Designing a minibinder against a bacterial acetyltransferase

The target is a bacterial protein annotated as an acetyltransferase, and the sequence used here may be just one domain of it. The binding site combines a helical surface with a loop at the end of the chain.

Target sequence: MKKYLLFALPFFVVGCSEEVKSVDWWGQHLTEAKQKQAECEKSGSDSQNCKNVKQALFIQSQKDAPVPTFD

Starting minibinder, 90 residues: SEEEEARRRMLINFQRLLDVIQMELIANGFSEKDVMKALKLAYKKMKNEGMSVQEVLDFLEEKAKSGEISEDMFNLFKEAVEKYKLLWQQ

In silico complex, binder last:
């Protein structure tokens, strides 16, 4: 009867990783932002971090876009 | 000069902001004609008169109150300016 080990391991691996980081934080940490966005897309999550990282990456892409004209 | 470069950078950032605002207003069902009227007014105020972002918002608010542009559209415009502040703030 050697099953008493299994419940302890998931608790140590799954720590509380839901600290919300700001849009600005994700924009200053683009490597991490790209990894997080890939995780959000795979999981389908709508967490606050997933919303924030999506916005940060969108804003970054707009800084590289051609400048539009309005007359 | 440094002042001229800062003004040019702000206008460029504002043009990029206006492009994002166009996308959001169209997605919210406003006609392209009405959206472009507001965006052109906003652009000309900053480019030709040197208005800050807040001064442009105040100007558009008065146009909304007078009925020249939709109040609902102005409210979304204003919300988008704040939502995308990292695009135009230093």
């Amino acid at each position: 009867m050697k099953k008493y080990l299994l419940f302890a391991l998931p608790f140590f691996v799954v720590g509380c990783s839901e600290e919300v980081k700001s849009v600005d934080w994700w924009g200053q940490h683009l490597t991490e932002a790209k990894q997080k966005q890939a995780e959000c897309e795979k999981s389908g999550s709508d967490s606050q971090n997933c919303k924030n990282v999506k916005q940060a990456l969108f804003i970054q892409s707009q800084k590289d876009a051609p400048v539009p004209t309005f007359d | 000069s440094e002042e001229e470069e800062a003004r040019r950078r702000m206008l460029i950032n504002f043009q990029r902001l206006l492009d994002v605002i166009q996308m959001e207003l169209i997605a919210n069902g406003f006609s392209e004609k009405d959206v472009m009227k507001a965006l052109k007014l906003a652009y000309k105020k900053m480019k030709n008169e040197g208005m800050s972002v807040q001064e442009v918002l105040d100007f558009l608010e008065e146009k909304a109150k007078s009925g020249e542009i939709s109040e609902d559209m102005f409210n979304l415009f204003k919300e988008a300016v704040e939502k995308y502040k990292l695009l135009w703030q230093q």

The target's helices present Val23, Asp24, Gln55, Phe58, Ile59, Gln62 and Lys63, which meet binder helices 1 and 4. Its loop, from Val67 to Asp71, lies against binder helices 1 and 2, where Gln15, Leu18, Met36, Leu39 and Tyr43 surround the ring of target Phe70.

All structures and binding outcomes here are computed predictions, not measurements. Each mutant is made from, and compared with, the current lead, meaning the best design so far.

1. Q15I with Y43G ranks far worse than the starting design, which stays the lead. Binder Gln15 originally rests against target Val67, Pro68 and Phe70 and hydrogen-bonds to the Pro68 backbone, while binder Tyr43 also contacts Phe70. The mutant cannot be placed reliably on the target. Losing both a hydrogen bond and an aromatic ring probably loosens the hold on the loop, but this pair alone cannot apportion the blame.

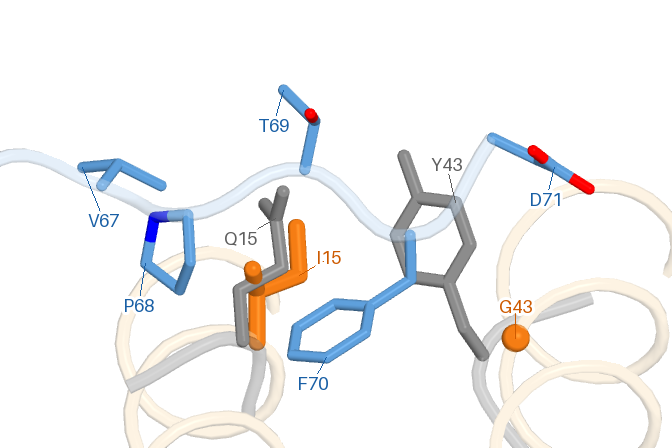
Q15I and Y43G overlaid on the earlier pose near target Val67 to Asp71, with old side chains gray, new ones orange and target residues blue. Here and below, any dashes link polar atoms that lie close in one sampled model; a bond that most other predictions lack is treated as absent in the text.

2. Q54K with E61R ranks better and becomes the current lead. Both positions lie on binder helix 3, and neither keeps up contact with the target before or after, so contacts do not explain the gain. The binder's more positive charge may contribute.

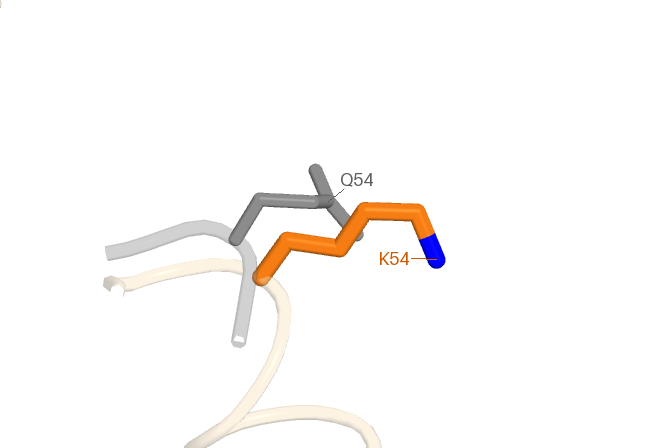
Q54K, with no target residue near enough to be drawn.

3. L86K ranks far worse and is dropped. Leu86, on binder helix 4, sits against target Val23 and Asp24; with lysine there, no dependable complex is predicted. Although a salt bridge to Asp24 might look attractive, the spot seems to prefer a compact nonpolar side chain.

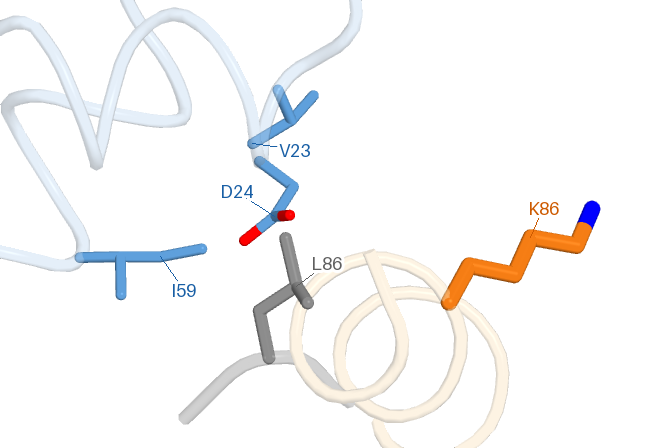
L86K overlaid on the earlier pose, with target Val23, Asp24 and Ile59.

4. Y43F gives a far worse ranking, so tyrosine stays. Tyr43, on binder helix 2, lies against target Phe70, whereas the mutant has no well-defined binding position. Only a hydroxyl has been removed, which suggests that an aromatic ring alone is not enough. No hydrogen bond from that hydroxyl to the target is seen, leaving its role unexplained.

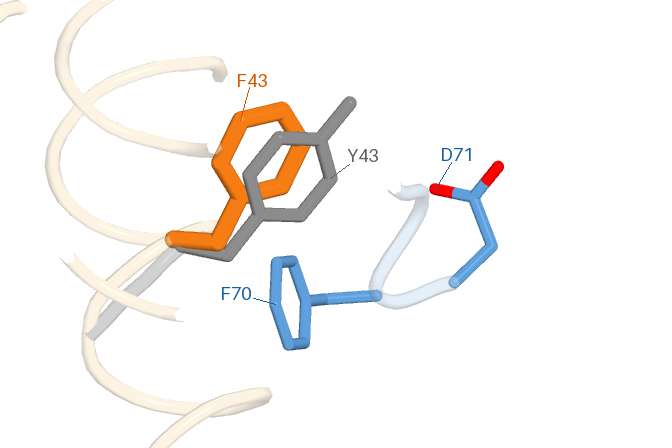
Y43F overlaid on the earlier pose, beside target Phe70 and Asp71.

5. Q22R with V81T ranks better, and both substitutions are carried forward. On binder helix 1, Gln22 grazes target Phe70, while Arg22 has no lasting target contact; position 81 on helix 4 has none in either form. Elsewhere, binder Lys40 regains the contact with target Asp71 seen at the start, and binder Lys83 loses its packing against target Gln55. Added positive charge may suit the loop's acidic end, but neither substitution can be credited alone.

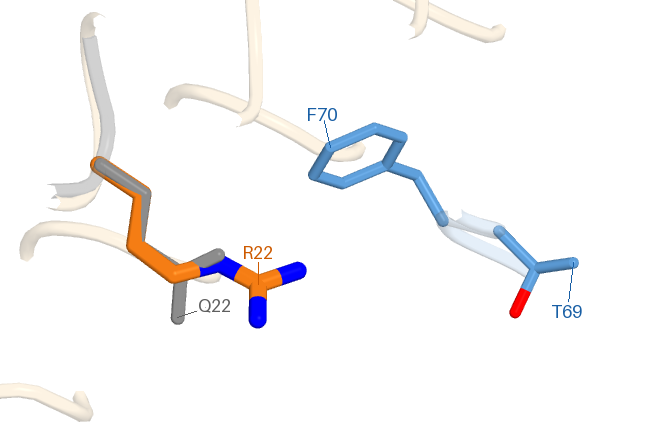
Q22R with target Thr69 and Phe70.

6. R16Q ranks far worse and is not kept. Arg16, on binder helix 1, leans on target Lys63 and hydrogen-bonds to its backbone. Glutamine only brushes target Gln62, Lys63 and Pro68. It can donate hydrogen bonds too, but probably lacks the reach and charge that let arginine hold a backbone carbonyl here.

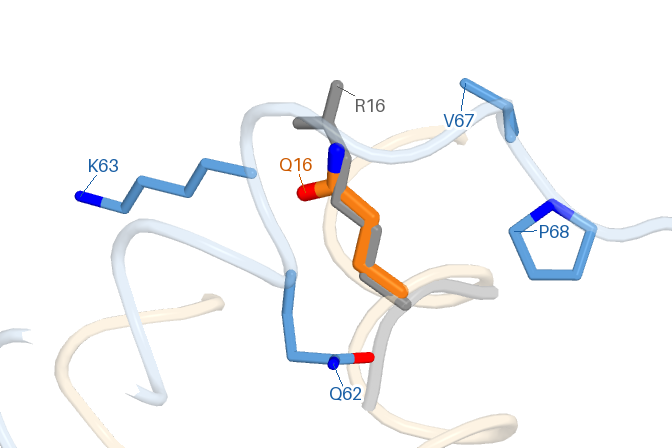
R16Q with target Gln62, Lys63, Val67 and Pro68.

7. I12E leaves the ranking about the same, and the current lead keeps isoleucine. Either side chain at this helix 1 position contacts target Val67, glutamate presumably through its nonpolar stem. Binder Arg16 meanwhile leaves target Lys63 to bond with the Gln62 backbone, and binder Lys83 gains packing against target Gln55. Tolerance of a charge suggests that position 12 is partly exposed to water.

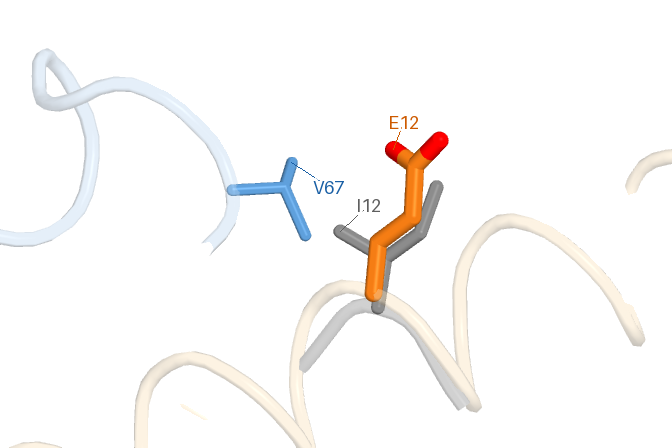
I12E beside target Val67.

8. D19Y with Y84M ranks far worse, and the pair is discarded. In the current lead, Asp19 on binder helix 1 touches target Pro68, and Tyr84 on helix 4 covers target Phe58 and Ile59. The mutant finds no reliable placement. Tyrosine may crowd the loop, or methionine may be a poor replacement for a broad ring on the hydrophobic patch; the two effects cannot be separated.

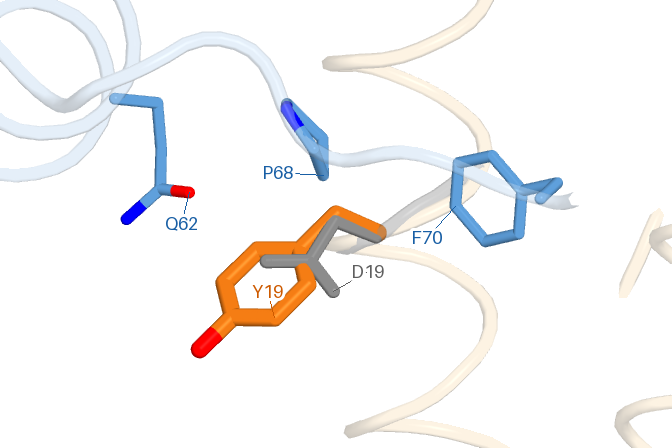
D19Y overlaid on the earlier pose, with target Gln62, Pro68 and Phe70.

9. Q15I, now alone, ranks far worse and is rejected. Isoleucine still contacts target Val67 and Pro68, but loses Phe70 and the hydrogen bond to the Pro68 backbone. New contacts from binder Arg16, Lys83 and Leu86 to the target's helical surface do not compensate. A loop with nonpolar side chains still has a polar backbone, and glutamine appears to satisfy both. This substitution could account for much of the loss in mutant 1.

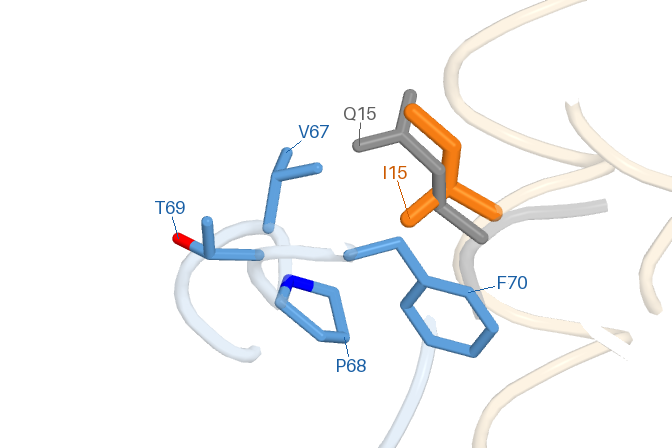
Q15I with target Val67, Pro68, Thr69 and Phe70.

10. With R22E the ranking is far worse, so arginine stays. Binder Arg22 has no persistent target contact and glutamate only skims target Phe70, so packing says little. A plausible inference is that negative charge is unwelcome near a loop ending in target Asp71, which would also fit the gain in mutant 5.

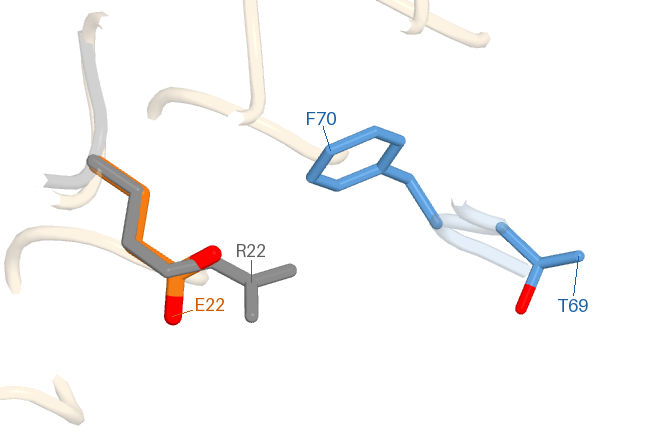
R22E with target Thr69 and Phe70.

11. L86Y ranks far worse, leaving the current lead in place. Where binder Leu86 fits against target Val23 and Asp24, tyrosine yields no trustworthy complex. Taken with L86K, this suggests that size and shape matter as well as nonpolar character.

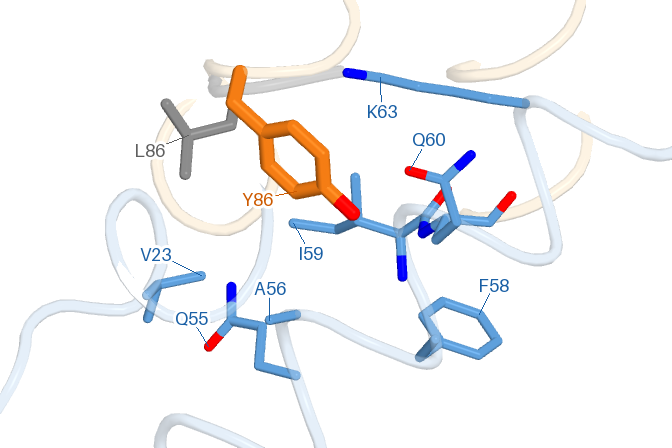
L86Y overlaid on the earlier pose, with target residues including Val23, Gln55, Phe58, Ile59 and Lys63.

12. D19M with K83H ranks about level with the current lead and is not adopted. Binder Met19 keeps aspartate's contact with target Pro68 and adds Phe70. On binder helix 4, His83 retains lysine's backbone hydrogen bond to target Gln55 and adds another hydrogen bond and packing there. Extra contacts need not improve predicted binding, although opposing effects could be hidden in the pair.

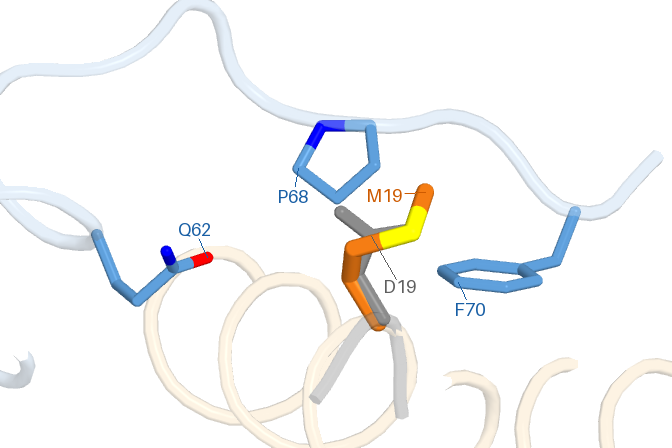
D19M with target Gln62, Pro68 and Phe70.

13. R16L comes out far worse and is dropped. Binder Arg16's packing and backbone hydrogen bond at target Lys63 give way to glancing contacts with Gln62, Lys63 and Ala65 through Pro68. Binder Lys40 picks up target Phe70 without making up the loss. Since both a polar and a nonpolar replacement fare badly, arginine's long reach to the backbone is probably what counts.

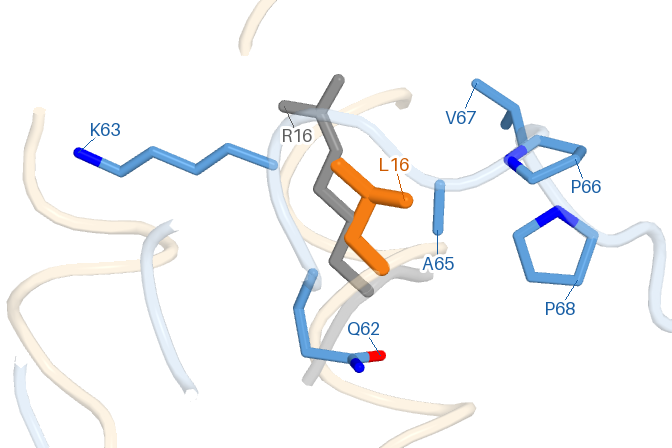
R16L with target Gln62, Lys63 and Ala65 through Pro68.

14. I21L with L86G ranks worse, and neither is kept. Position 21, on binder helix 1, has no regular target contact with either residue. Gly86 gives up leucine's packing against target Val23 and Asp24 but makes a backbone hydrogen bond to target Lys63, and binder Lys83 gains packing against target Gln55. The drop is smaller than with L86K or L86Y, so a missing side chain may be less disruptive than an ill-fitting one, though I21L clouds the comparison.

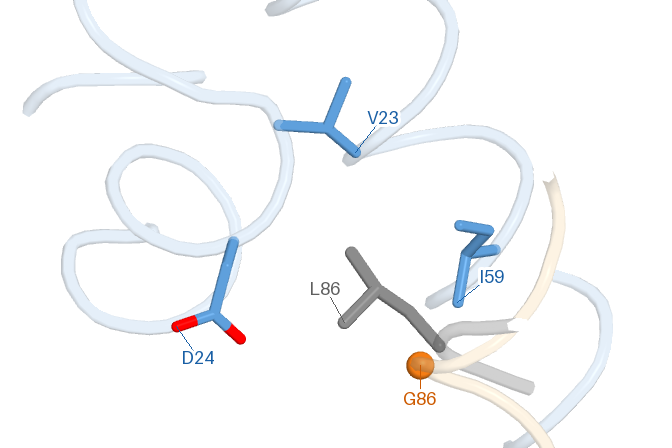
L86G with target Val23, Asp24 and Ile59.

15. Q15E with V20L ranks far worse and is set aside. In the current lead, binder Gln15 holds the target loop while Val20, also on helix 1, nestles against target Phe58 and Gln62. No convincing arrangement emerges for the mutant. Charged glutamate has glutamine's shape but cannot donate a hydrogen bond to the target's Pro68 backbone, and leucine may be too large for valine's place. Either could be responsible.

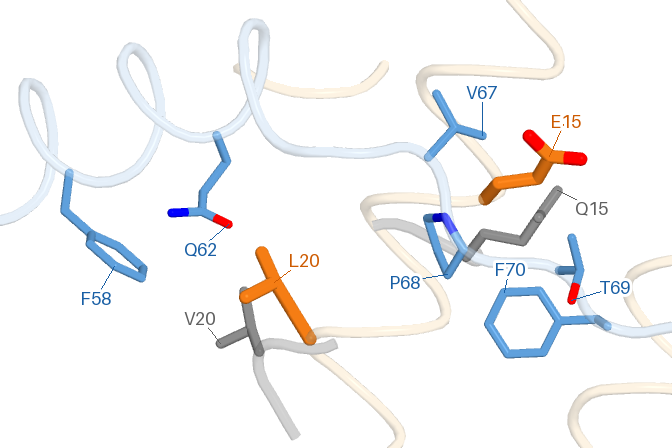
Q15E and V20L with target Phe58, Gln62 and Val67 through Phe70.

16. D19N ranks better and becomes the current lead. Binder Asn19 rests on target Pro68 just as aspartate does, so the contacts show no cause. The substitution removes a negative charge while preserving size, and a neutral amide may be easier to shield from water beside the nonpolar loop. Neutral methionine brings no gain in mutant 12, so size may matter too, although K83H accompanies it there.

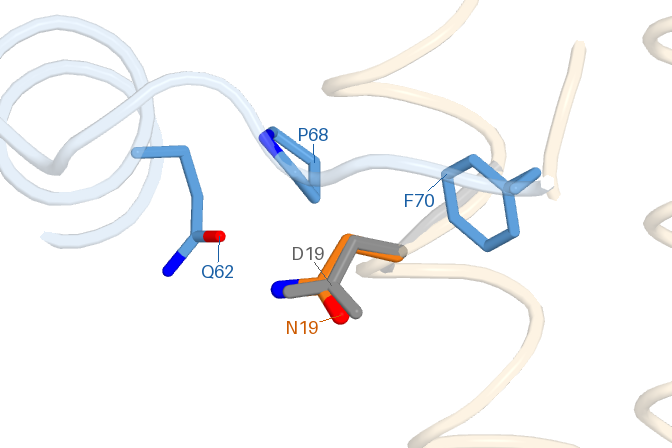
D19N with target Gln62, Pro68 and Phe70.

17. Y43E with L87H ranks far worse, and the current lead stands. Binder Tyr43 flanks target Phe70, and Leu87 on helix 4 lies against target Ile59 and Lys63; the mutant has no dependable placement. Both substitutions put more polar groups at packing positions, so either half of the interface, or both, may suffer.

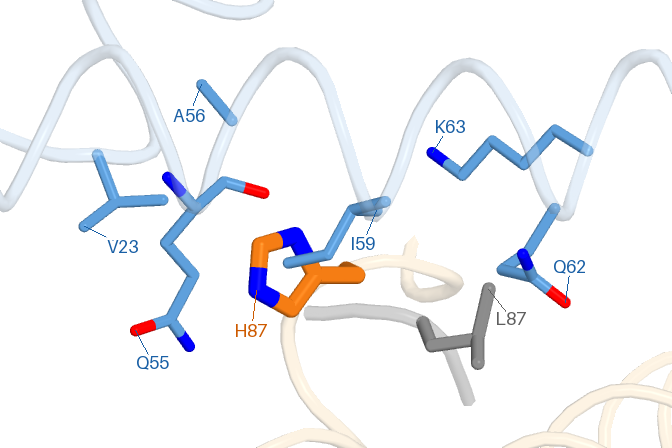
L87H overlaid on the earlier pose, with target residues including Ile59, Gln62 and Lys63.

The best design overall is mutant 16, which carries D19N, Q22R, Q54K, E61R and V81T. It ranks far better than the start, and its interface is predicted with confidence.

Final sequence: SEEEEARRRMLINFQRLLNVIRMELIANGFSEKDVMKALKLAYKKMKNEGMSVKEVLDFLREKAKSGEISEDMFNLFKEATEKYKLLWQQ

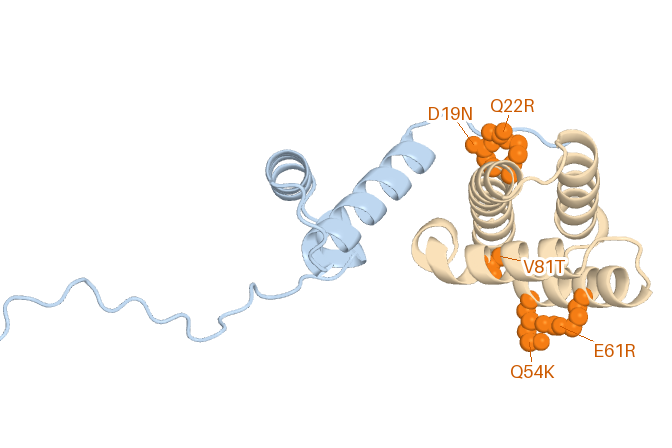
The whole final complex, with the target pale blue, the binder pale orange and side chains that differ from the start as orange spheres.

The predictions favor a binder that holds the target's loop and helices together. At the loop, they favor binder Gln15 bonding to the backbone of target Pro68, a small neutral Asn19 beside it, and Tyr43, hydroxyl included, against target Phe70. Binder Leu18, Met36 and Leu39 complete that pocket, though they are never varied. At the helices, they favor the long hydrogen-bond donor Arg16 reaching the backbone of target Lys63, and the medium-sized aliphatic Leu86 against target Val23 and Asp24. Binder Val20, Met23, Tyr84 and Leu87 supply hydrophobic cover for target Phe58 and Ile59, but none is tested singly.

The substitutions to avoid are those that remove the hydrogen-bond donors at binder positions 15 and 16, replace Tyr43, put a charged or bulky residue at 86, or put an acid at 22. The predicted gains all leave the main anchors intact and shift the binder's charge in the positive direction, mostly at positions outside the direct interface.